Mutating a nanobody against a JAB domain protein

The target is a JAB domain-containing protein from Bradymonadales, possibly one domain of a longer chain: MSASSKTIDARWTPALLNELTRWVSRAYPEEGCGLILQGEGDAWRFHGCENVADKYHRLDPEQYPRTARDFYMIDPMEFVRADERGEALAVIVHSHPDVGDYFSAEDIAAATFPRDSDDEPLEPIYPDTDYLVVSVRKGKADGATLFRFDEERGEFASVKRFTEQELTGSAAPVA

The starting binder is a nanobody of 113 residues: DVQLQASGGGSVQAGGSLRLSCVASQNILIGANYGWYRQVPGSQRERVALIKKDKTTYAGSVEGRFTISRDNAKNSIYLQMNNLKPEDSAVYYCRASFNGFYWGQGTQVTVSS

Computed backbone of the complex, before any changes:
């Protein structure tokens, strides 16, 4: 019998949450990022990614004016390699240093196709992918919010918040 | 890292045609999303054409004259520009969308009357 009947997917294990949290927190004061990939047997695994925003900023600061301190970029080859391995993109994870776990206008823009006007409905690039934003303050994670595109409302909505304890506590049980 | 390289720009007289190419340095997934944008000095980049998996859209000013297409075997997208007008003169950029946006280097198109 499980208290997880609060609609949380059972694949959000303590081990997964601990792993992703450690990865993105190490990037502080920059944004950390990574992917939760769904493989054989619908199993989830976390794949930490390099935030390549500074690399592109140095390459062409006019074209890529933001840095890893307030933006994240995942090398497109991470998505190509996941697809070649037959892994589905379950969740895109990134962190916000010192500003909280909200889904910003920039996050929405990165997740959707360009529109001709604000009157056109948002169209997610990955309609079956959720976005987890981890709040990291002074190098320490204090919460995360999971966002999902709601087709009926035409917008991203918060569907679950993880507490600091859920992200960093509940170490692996003793045998 | 993936880089996009746009080419095929040049000078042409009004009424002429050009074909722009944008090649990725690495393999591109089928269904990836691409666009062409253009910019004149002192203006913001404007969207010219977008290909979303199996659907294309165009700016009104180029509809019927420009065609975006994709060749996955060559890791390339194209912009066929027909019946060019002097107002089409700009630097043209390609863009890929993989959660965010990745830009190619620009290629200059100059249309003389």
């Amino acid at each position: 019998m499980s208290a997880s009947s609060k609609t949380i997917d059972a694949r959000w294990t303590p081990a997964l949450l601990n792993e992703l949290t450690r990865w993105v927190s190490r990037a502080y004061p920059e944004e950390g990022c990574g992917l939760i990939l769904q493989g054989e047997g619908d199993a989830w695994r976390f794949h930490g990614c390099e935030n390549v925003a500074d690399k592109y900023h140095r390459l062409d600061p006019e074209q890529y004016p933001r840095t890893a301190r307030d933006f994240y970029m995942i090398d497109p080859m991470e998505f190509v390699r996941a697809d070649e391995r037959g892994e589905a993109l379950a969740v895109i994870v990134h962190s916000h240093p010192d500003v909280g776990d909200y889904f910003s206008a920039e996050d929405i823009a990165a997740a959707t196709f360009p529109r001709d006007s604000d009157d056109e409905p948002l169209e997610p690039i990955y309609p079956d992918t959720d976005y987890l934003v981890v709040s990291v303050r002074k190098g320490k994670a204090d919460g995360a919010t999971l966002f999902r595109f709601d087709e009926e409302r035409g917008e991203f909505a918060s569907v679950k918040r993880f507490t600091e304890q859920e992200l960093t506590g509940s170490a692996a049980p003793v045998a | 890292d993936v880089q996009l390289q746009a080419s095929g720009g040049g000078s042409v007289q009004a009424g002429g045609s050009l074909r722009l190419s944008c090649v990725a340095s690495q393999n591109i997934l089928i269904g990836a999303n691409y666009g062409w944008y253009r910019q004149v000095p002192g203006s913001q980049r404007e969207r010219v054409a977008l290909i979303k998996k199996d659907k294309t859209t165009y700016a009104g000013s180029v509809e019927g004259r420009f065609t975006i297409s994709r060749d996955n075997a060559k890791n390339s997208i194209y912009l066929q520009m027909n019946n060019l007008k002097p107002e089409d003169s700009a630097v043209y950029y390609c863009r890929a969308s993989f959660n965010g946006f990745y830009w190619g280097q620009g290629t200059q198109v100059t249309v003389s009357s």

The site on the target combines helical residues, including Tyr56, Pro76, Phe79 and Ala110, with the strand residues Ile92 and Tyr131 and several loops, which carry Tyr64, Tyr72 to Asp75, Thr112 to Asp116, and Glu123 to Tyr126. The nanobody meets it with all three complementarity-determining regions (CDRs) and parts of its framework. Residues are numbered sequentially along each chain, not by an antibody scheme.

All structures and binding effects described here are computed predictions, not laboratory observations. Each trial mutates the best design so far, called the incumbent, and is compared with it.

Trial 1. N33W replaces a CDR1 asparagine that rests against the target's Phe113. The variant is level with the starting design in silico and is not kept. The tryptophan meets the same phenylalanine and finds no new partner, while the hydrogen bond from binder Asn99 to target Tyr131 is lost. Extra aromatic surface here appears to add little.

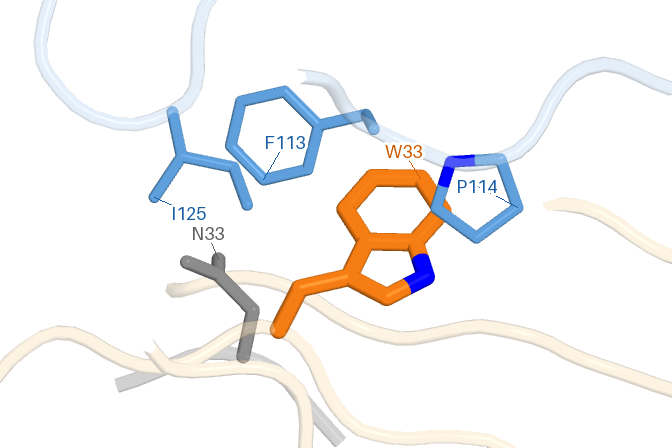
N33W beside target Phe113, Pro114 and Ile125, with the old side chain in gray, the new one in orange and target residues in blue. Dashes in these pictures mark polar contacts in a single prediction; some don't hold up in repeat predictions, and the text doesn't count them.

Trial 2. F98Y adds a hydroxyl to a CDR3 ring that lies against the target's Pro76 and Phe79. The mutant underperforms in silico by a wide margin. The model cannot place it reliably, so its contacts are unknown. One plausible reading is that this nonpolar patch has neither room nor a hydrogen-bond partner for the hydroxyl.

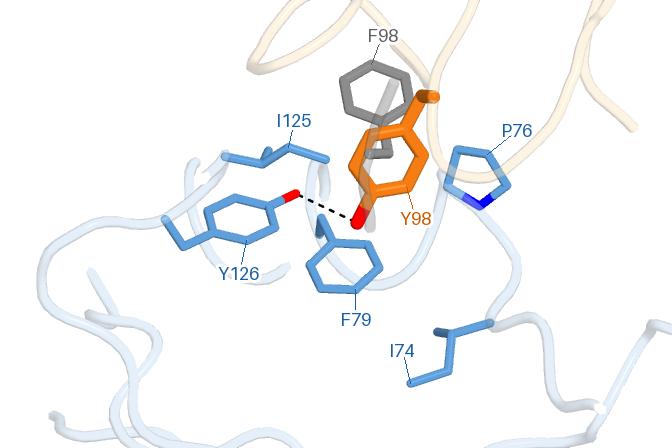
F98Y with target Ile74, Pro76, Phe79, Ile125 and Tyr126.

Trial 3. N99D changes the next CDR3 residue, which hydrogen-bonds to the target's Tyr72 and Tyr131 and touches its Ile92. This variant also underperforms badly in silico, and no dependable binding mode emerges. Aspartate has almost the shape of asparagine, so the likely cost is its negative charge, which is hard to shelter from water among hydrophobic neighbors.

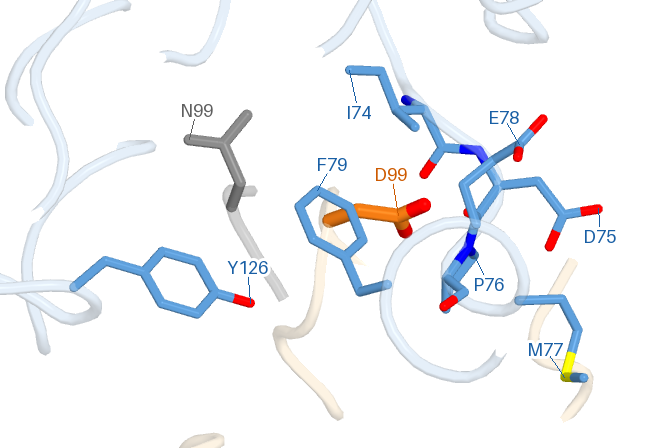
N99D, superimposed on the earlier design's pose, with target Ile74 to Phe79 and Tyr126.

Trial 4. A32P alters a CDR1 alanine that has no consistent contact with the target. The result outperforms the starting design in silico and becomes the incumbent. The proline nestles against target Ile125 and Tyr126. Elsewhere, binder Leu50 reaches target Pro114 and binder Phe98 gains a backbone hydrogen bond with target Tyr126, although the bond from Asn99 to Tyr131 disappears. Proline probably helps by offering a nonpolar ring to nonpolar partners, and it may also stiffen the loop.

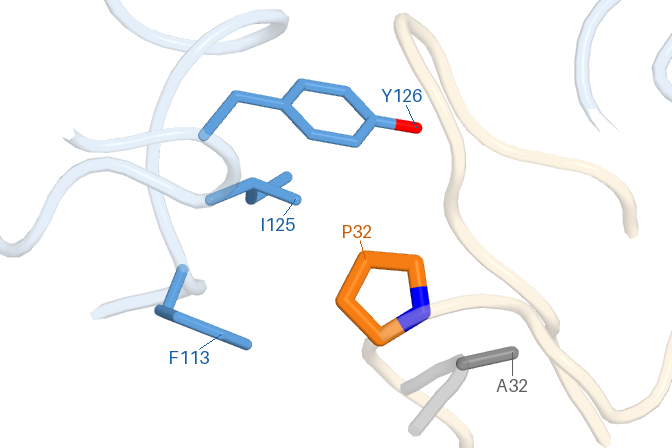
A32P with target Phe113, Ile125 and Tyr126.

Trial 5. F101H exchanges a CDR3 phenylalanine that leans on the target's Ala109. In silico it outperforms the incumbent, so it is carried forward with A32P. The histidine hydrogen-bonds to the target backbone at Ala109 and Thr112 and contacts Pro114. Binder Arg47 and Gln105 gain hydrogen bonds to target Asp116 and Asp60, respectively, while binder Leu50, Trp103 and Gly104 each give up an interaction. Exposed backbone seems to suit a ring with polar nitrogens better than a pure hydrocarbon.

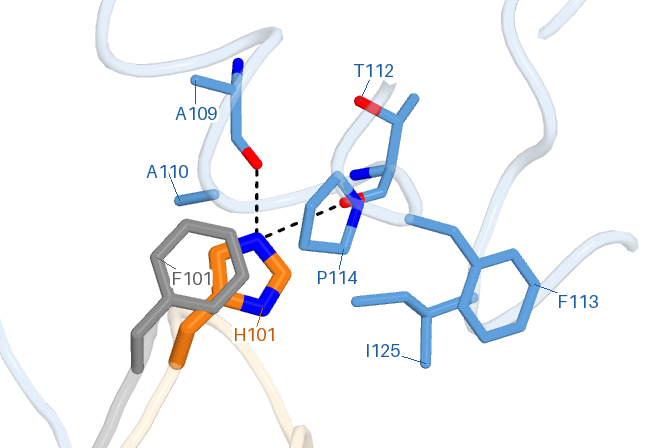
F101H with target Ala109, Ala110, Thr112, Phe113, Pro114 and Ile125.

Trial 6. Y102W enlarges a CDR3 tyrosine that sits among the target's Tyr56, Met73 and Pro76 and hydrogen-bonds to the backbone of its Ile74. The two designs are about even in silico, and the incumbent stays. Tryptophan keeps the same neighbors and touches Ile74 without the hydrogen bond; the link from binder Gln105 to target Asp60 also goes. The broader ring may make up for the missing polar contacts.

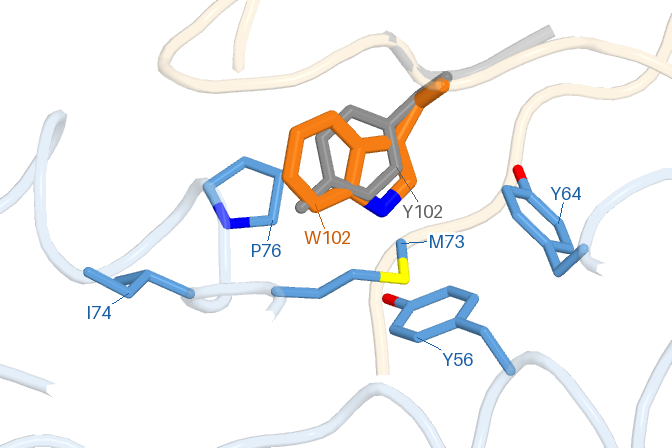
Y102W with target Tyr56, Tyr64, Met73, Ile74 and Pro76.

Trial 7. S97H replaces a CDR3 serine that only grazes the target's Ile125. Performance in silico is essentially unchanged, and the serine is retained. The histidine reaches target Phe113 and Pro114, but binder Arg95 loses its own contact with Pro114, so one interaction may simply be traded for another.

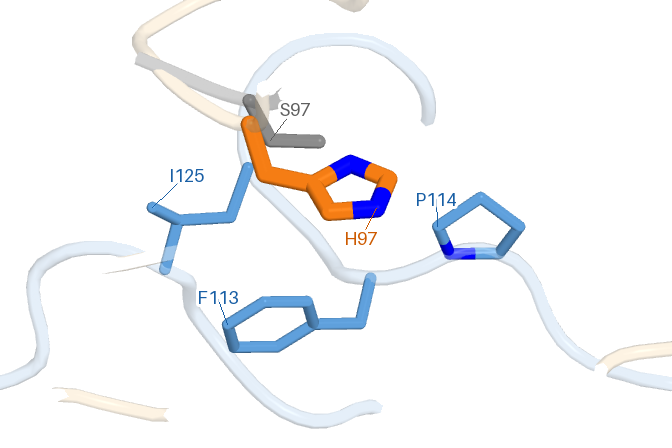
S97H with target Phe113, Pro114 and Ile125.

Trial 8. I28Y mutates a CDR1 isoleucine in contact with the target's Val80. The variant underperforms the incumbent in silico. Tyrosine merely brushes target Met77 and Val80, and the bond from binder Gln105 to target Asp60 is lost. A compact aliphatic group appears to fit this helical surface better than a long, flat ring.

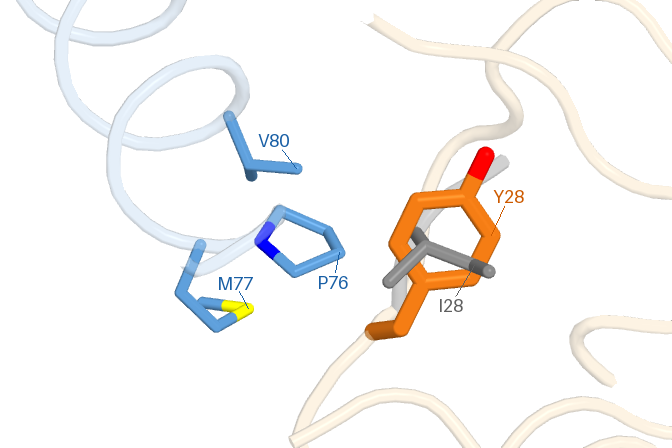
I28Y with target Pro76, Met77 and Val80.

Trial 9. F98A removes the CDR3 ring that lies against the target's Pro76 and Phe79. It underperforms severely in silico. Alanine still touches both residues, but a methyl group presumably buries far less of their surface. An unchanged set of partners can therefore hide a large predicted loss.

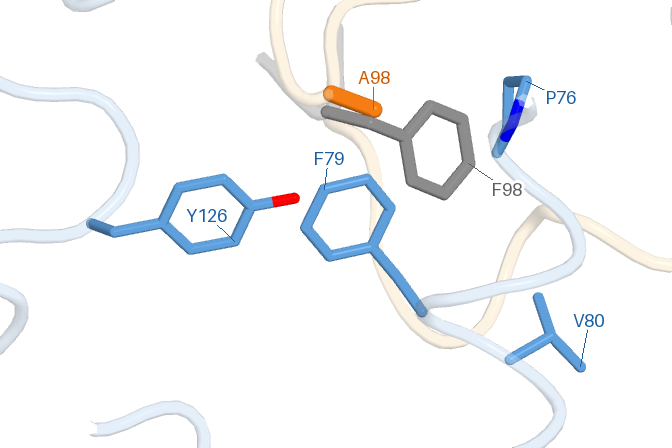
F98A with target Pro76, Phe79, Val80 and Tyr126.

Trial 10. F98A+N99Q+Y102W changes three CDR3 residues together. In the incumbent, Phe98 contacts target Pro76 and Phe79; Asn99 hydrogen-bonds to target Tyr72 and touches Phe79 and Ile92; and Tyr102 lies among target Tyr56, Met73 and Pro76, bonded to the Ile74 backbone. The combination underperforms in silico, though less steeply than F98A alone. Ala98 and Trp102 make the contacts they made singly. Gln99 keeps the hydrogen bond and meets Tyr72, Ile74 and Phe79, but not Ile92. The missing phenyl ring probably explains the deficit, and the softer penalty cannot be assigned to either accompanying mutation.

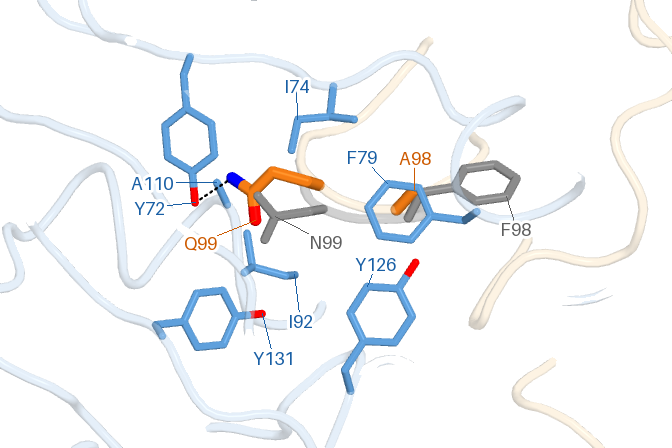
N99Q and F98A with target Tyr72, Ile74, Phe79, Ile92, Ala110, Tyr126 and Tyr131.

Trial 11. N99L substitutes a hydrocarbon for the CDR3 amide that bonds to the target's Tyr72 beside its Phe79 and Ile92. In silico, the leucine variant underperforms. It fits against target Tyr72, Ile74, Phe79 and Ile92 but cannot form the hydrogen bond. Taken with trial 3, this suggests that the pocket prefers a side chain that is polar yet uncharged.

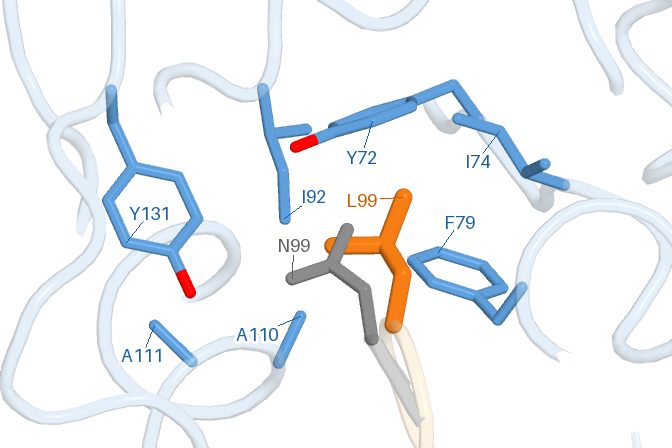
N99L with target Tyr72, Ile74, Phe79, Ile92, Ala110, Ala111 and Tyr131.

Trial 12. Y102A strips away the CDR3 ring that contacts the target's Tyr56, Met73 and Pro76, along with the hydroxyl that reaches its Ile74 backbone. The design underperforms heavily in silico, and its position on the target becomes uncertain. Because tryptophan is tolerated without that hydrogen bond, aromatic bulk seems to be the main requirement.

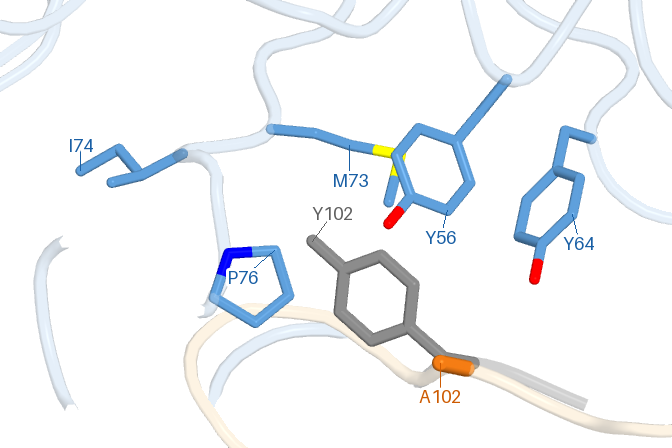
Y102A with target Tyr56, Tyr64, Met73, Ile74 and Pro76.

Trial 13. N33G deletes the CDR1 side chain that rests against the target's Phe113. This design outperforms the incumbent in silico and takes its place, now carrying A32P+F101H+N33G. Glycine makes only faint contact with Phe113, while binder Phe98 extends its reach to target Val80. Since tryptophan brought no gain here, side-chain contact may matter less than backbone freedom next to Pro32, although the contacts alone do not establish this.

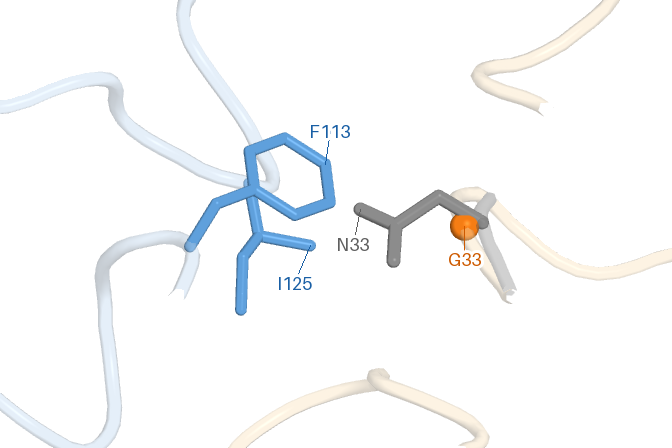
N33G with target Phe113 and Ile125.

Trial 14. Y102W is applied to the new incumbent, whose Tyr102 still lies against target Tyr56, Met73 and Pro76 and bonds to the Ile74 backbone. Again there is no clear difference in silico, and tyrosine stays. Tryptophan touches the same target residues without the hydrogen bond. Binder Asp1 gains a salt bridge to target Lys55, while binder Ile28 leaves target Val80. Either large ring appears to serve.

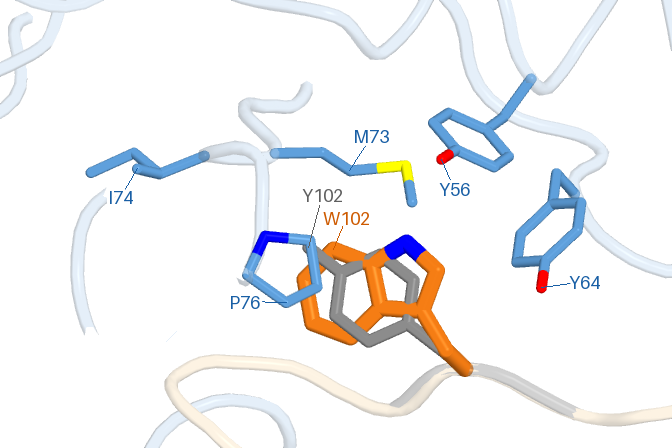
Y102W in the Gly33 background, with target Tyr56, Tyr64, Met73, Ile74 and Pro76.

Trial 15. F98V puts a small branched residue in place of the CDR3 ring, which now spans the target's Pro76, Phe79 and Val80. The valine variant underperforms in silico. It retains Pro76 and Phe79 but falls short of Val80, and binder Asn99 loses contact with target Tyr72. With alanine and tyrosine both faring much worse than phenylalanine, the position seems to need size and a wholly nonpolar surface together.

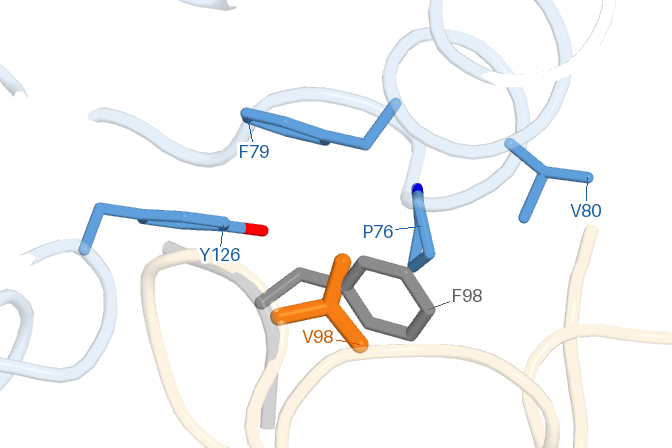
F98V with target Pro76, Phe79, Val80 and Tyr126.

Trial 16. G31F+T56P+S97H makes one mutation in each CDR. Binder Gly31 and Thr56 have no lasting target contacts, and Ser97 now touches target Phe113. Together the mutations outperform the incumbent in silico, and all three are adopted. Phe31 lies against target Pro76 and Phe79, His97 meets target Phe113 and Pro114, and Pro56 still has no regular partner. Binder Pro32 and Arg45 gain contacts with target Phe113 and Gln63, respectively. Against this, binder Asp1 approaches the like-charged target Asp75, Val2 loses a backbone hydrogen bond to target Tyr56, Tyr37 leaves target Pro114, and Arg47 loses a salt bridge to target Glu120. Fuller coverage of the hydrophobic patch by Phe31 is a plausible benefit, but no variant isolates it. S97H alone was neutral in an earlier background, so the gain belongs to the set.

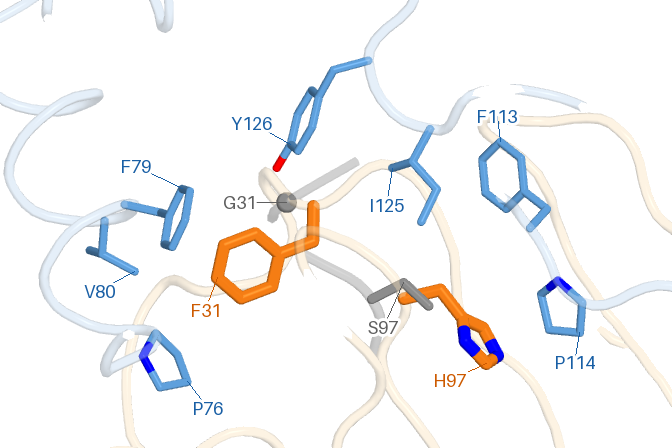
S97H and G31F with target Pro76, Phe79, Val80, Phe113, Pro114, Ile125 and Tyr126.

Trial 17. N99D is made in this incumbent, where the CDR3 asparagine touches the target's Phe79 and Ile92 but no longer hydrogen-bonds to its Tyr72. The variant greatly underperforms in silico. Aspartate keeps those neighbors and even bonds to Tyr72, while binder Pro32 and Arg47 lose contact with target Phe113 and Pro114, respectively. As in trial 3, burying a charge is the likely problem, and the hydrogen bond does not appear to repay that cost.

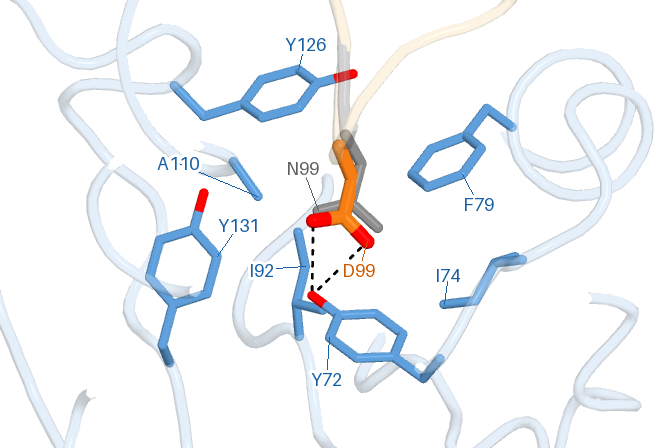
N99D with target Tyr72, Ile74, Phe79, Ile92, Ala110, Tyr126 and Tyr131.

The best design overall is the incumbent from trial 16, which carries G31F+A32P+N33G+T56P+S97H+F101H. It far outperforms the starting nanobody in silico, and its interface is predicted with confidence.

Its sequence is: DVQLQASGGGSVQAGGSLRLSCVASQNILIFPGYGWYRQVPGSQRERVALIKKDKPTYAGSVEGRFTISRDNAKNSIYLQMNNLKPEDSAVYYCRAHFNGHYWGQGTQVTVSS

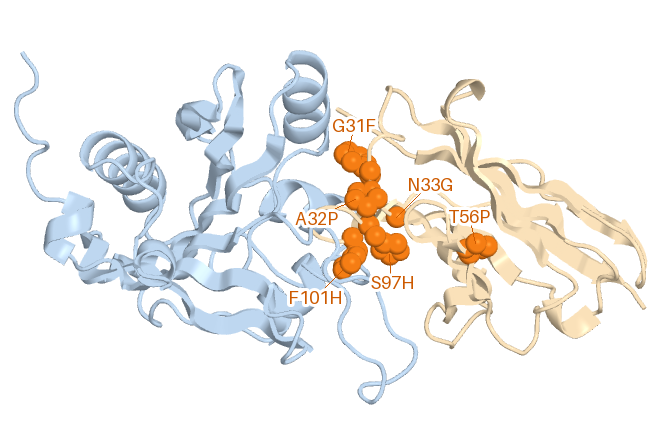
The final complex, with the target in pale blue, the binder in pale orange and the side chains that differ from the start as orange spheres.

The predictions favor a binder anchored by CDR3. Position 98 does best as phenylalanine, covering the target's Pro76 and Phe79, and position 102 needs a large aromatic, tyrosine or tryptophan, against the target's Tyr56, Met73 and Pro76. Between them, the models prefer neutral asparagine at 99, beside target Phe79 and Ile92, and histidine at 101, where it can hydrogen-bond to the target backbone at Ala109.

In CDR1 the predictions favor isoleucine at 28 against target Val80, proline at 32 against target Ile125 and Tyr126, and glycine at 33. Phe31, Pro56 and His97 are supported only as a group. Salt bridges from binder Asp1, Arg47 and Lys52 to target Lys55, Asp116 and Glu123 complete the modelled interface, but their importance is untested. The changes predicted to do most harm are alanine at 98 or 102, a hydroxyl on the ring at 98, and a negative charge at 99. Valine at 98, leucine at 99 and tyrosine at 28 are also disfavored.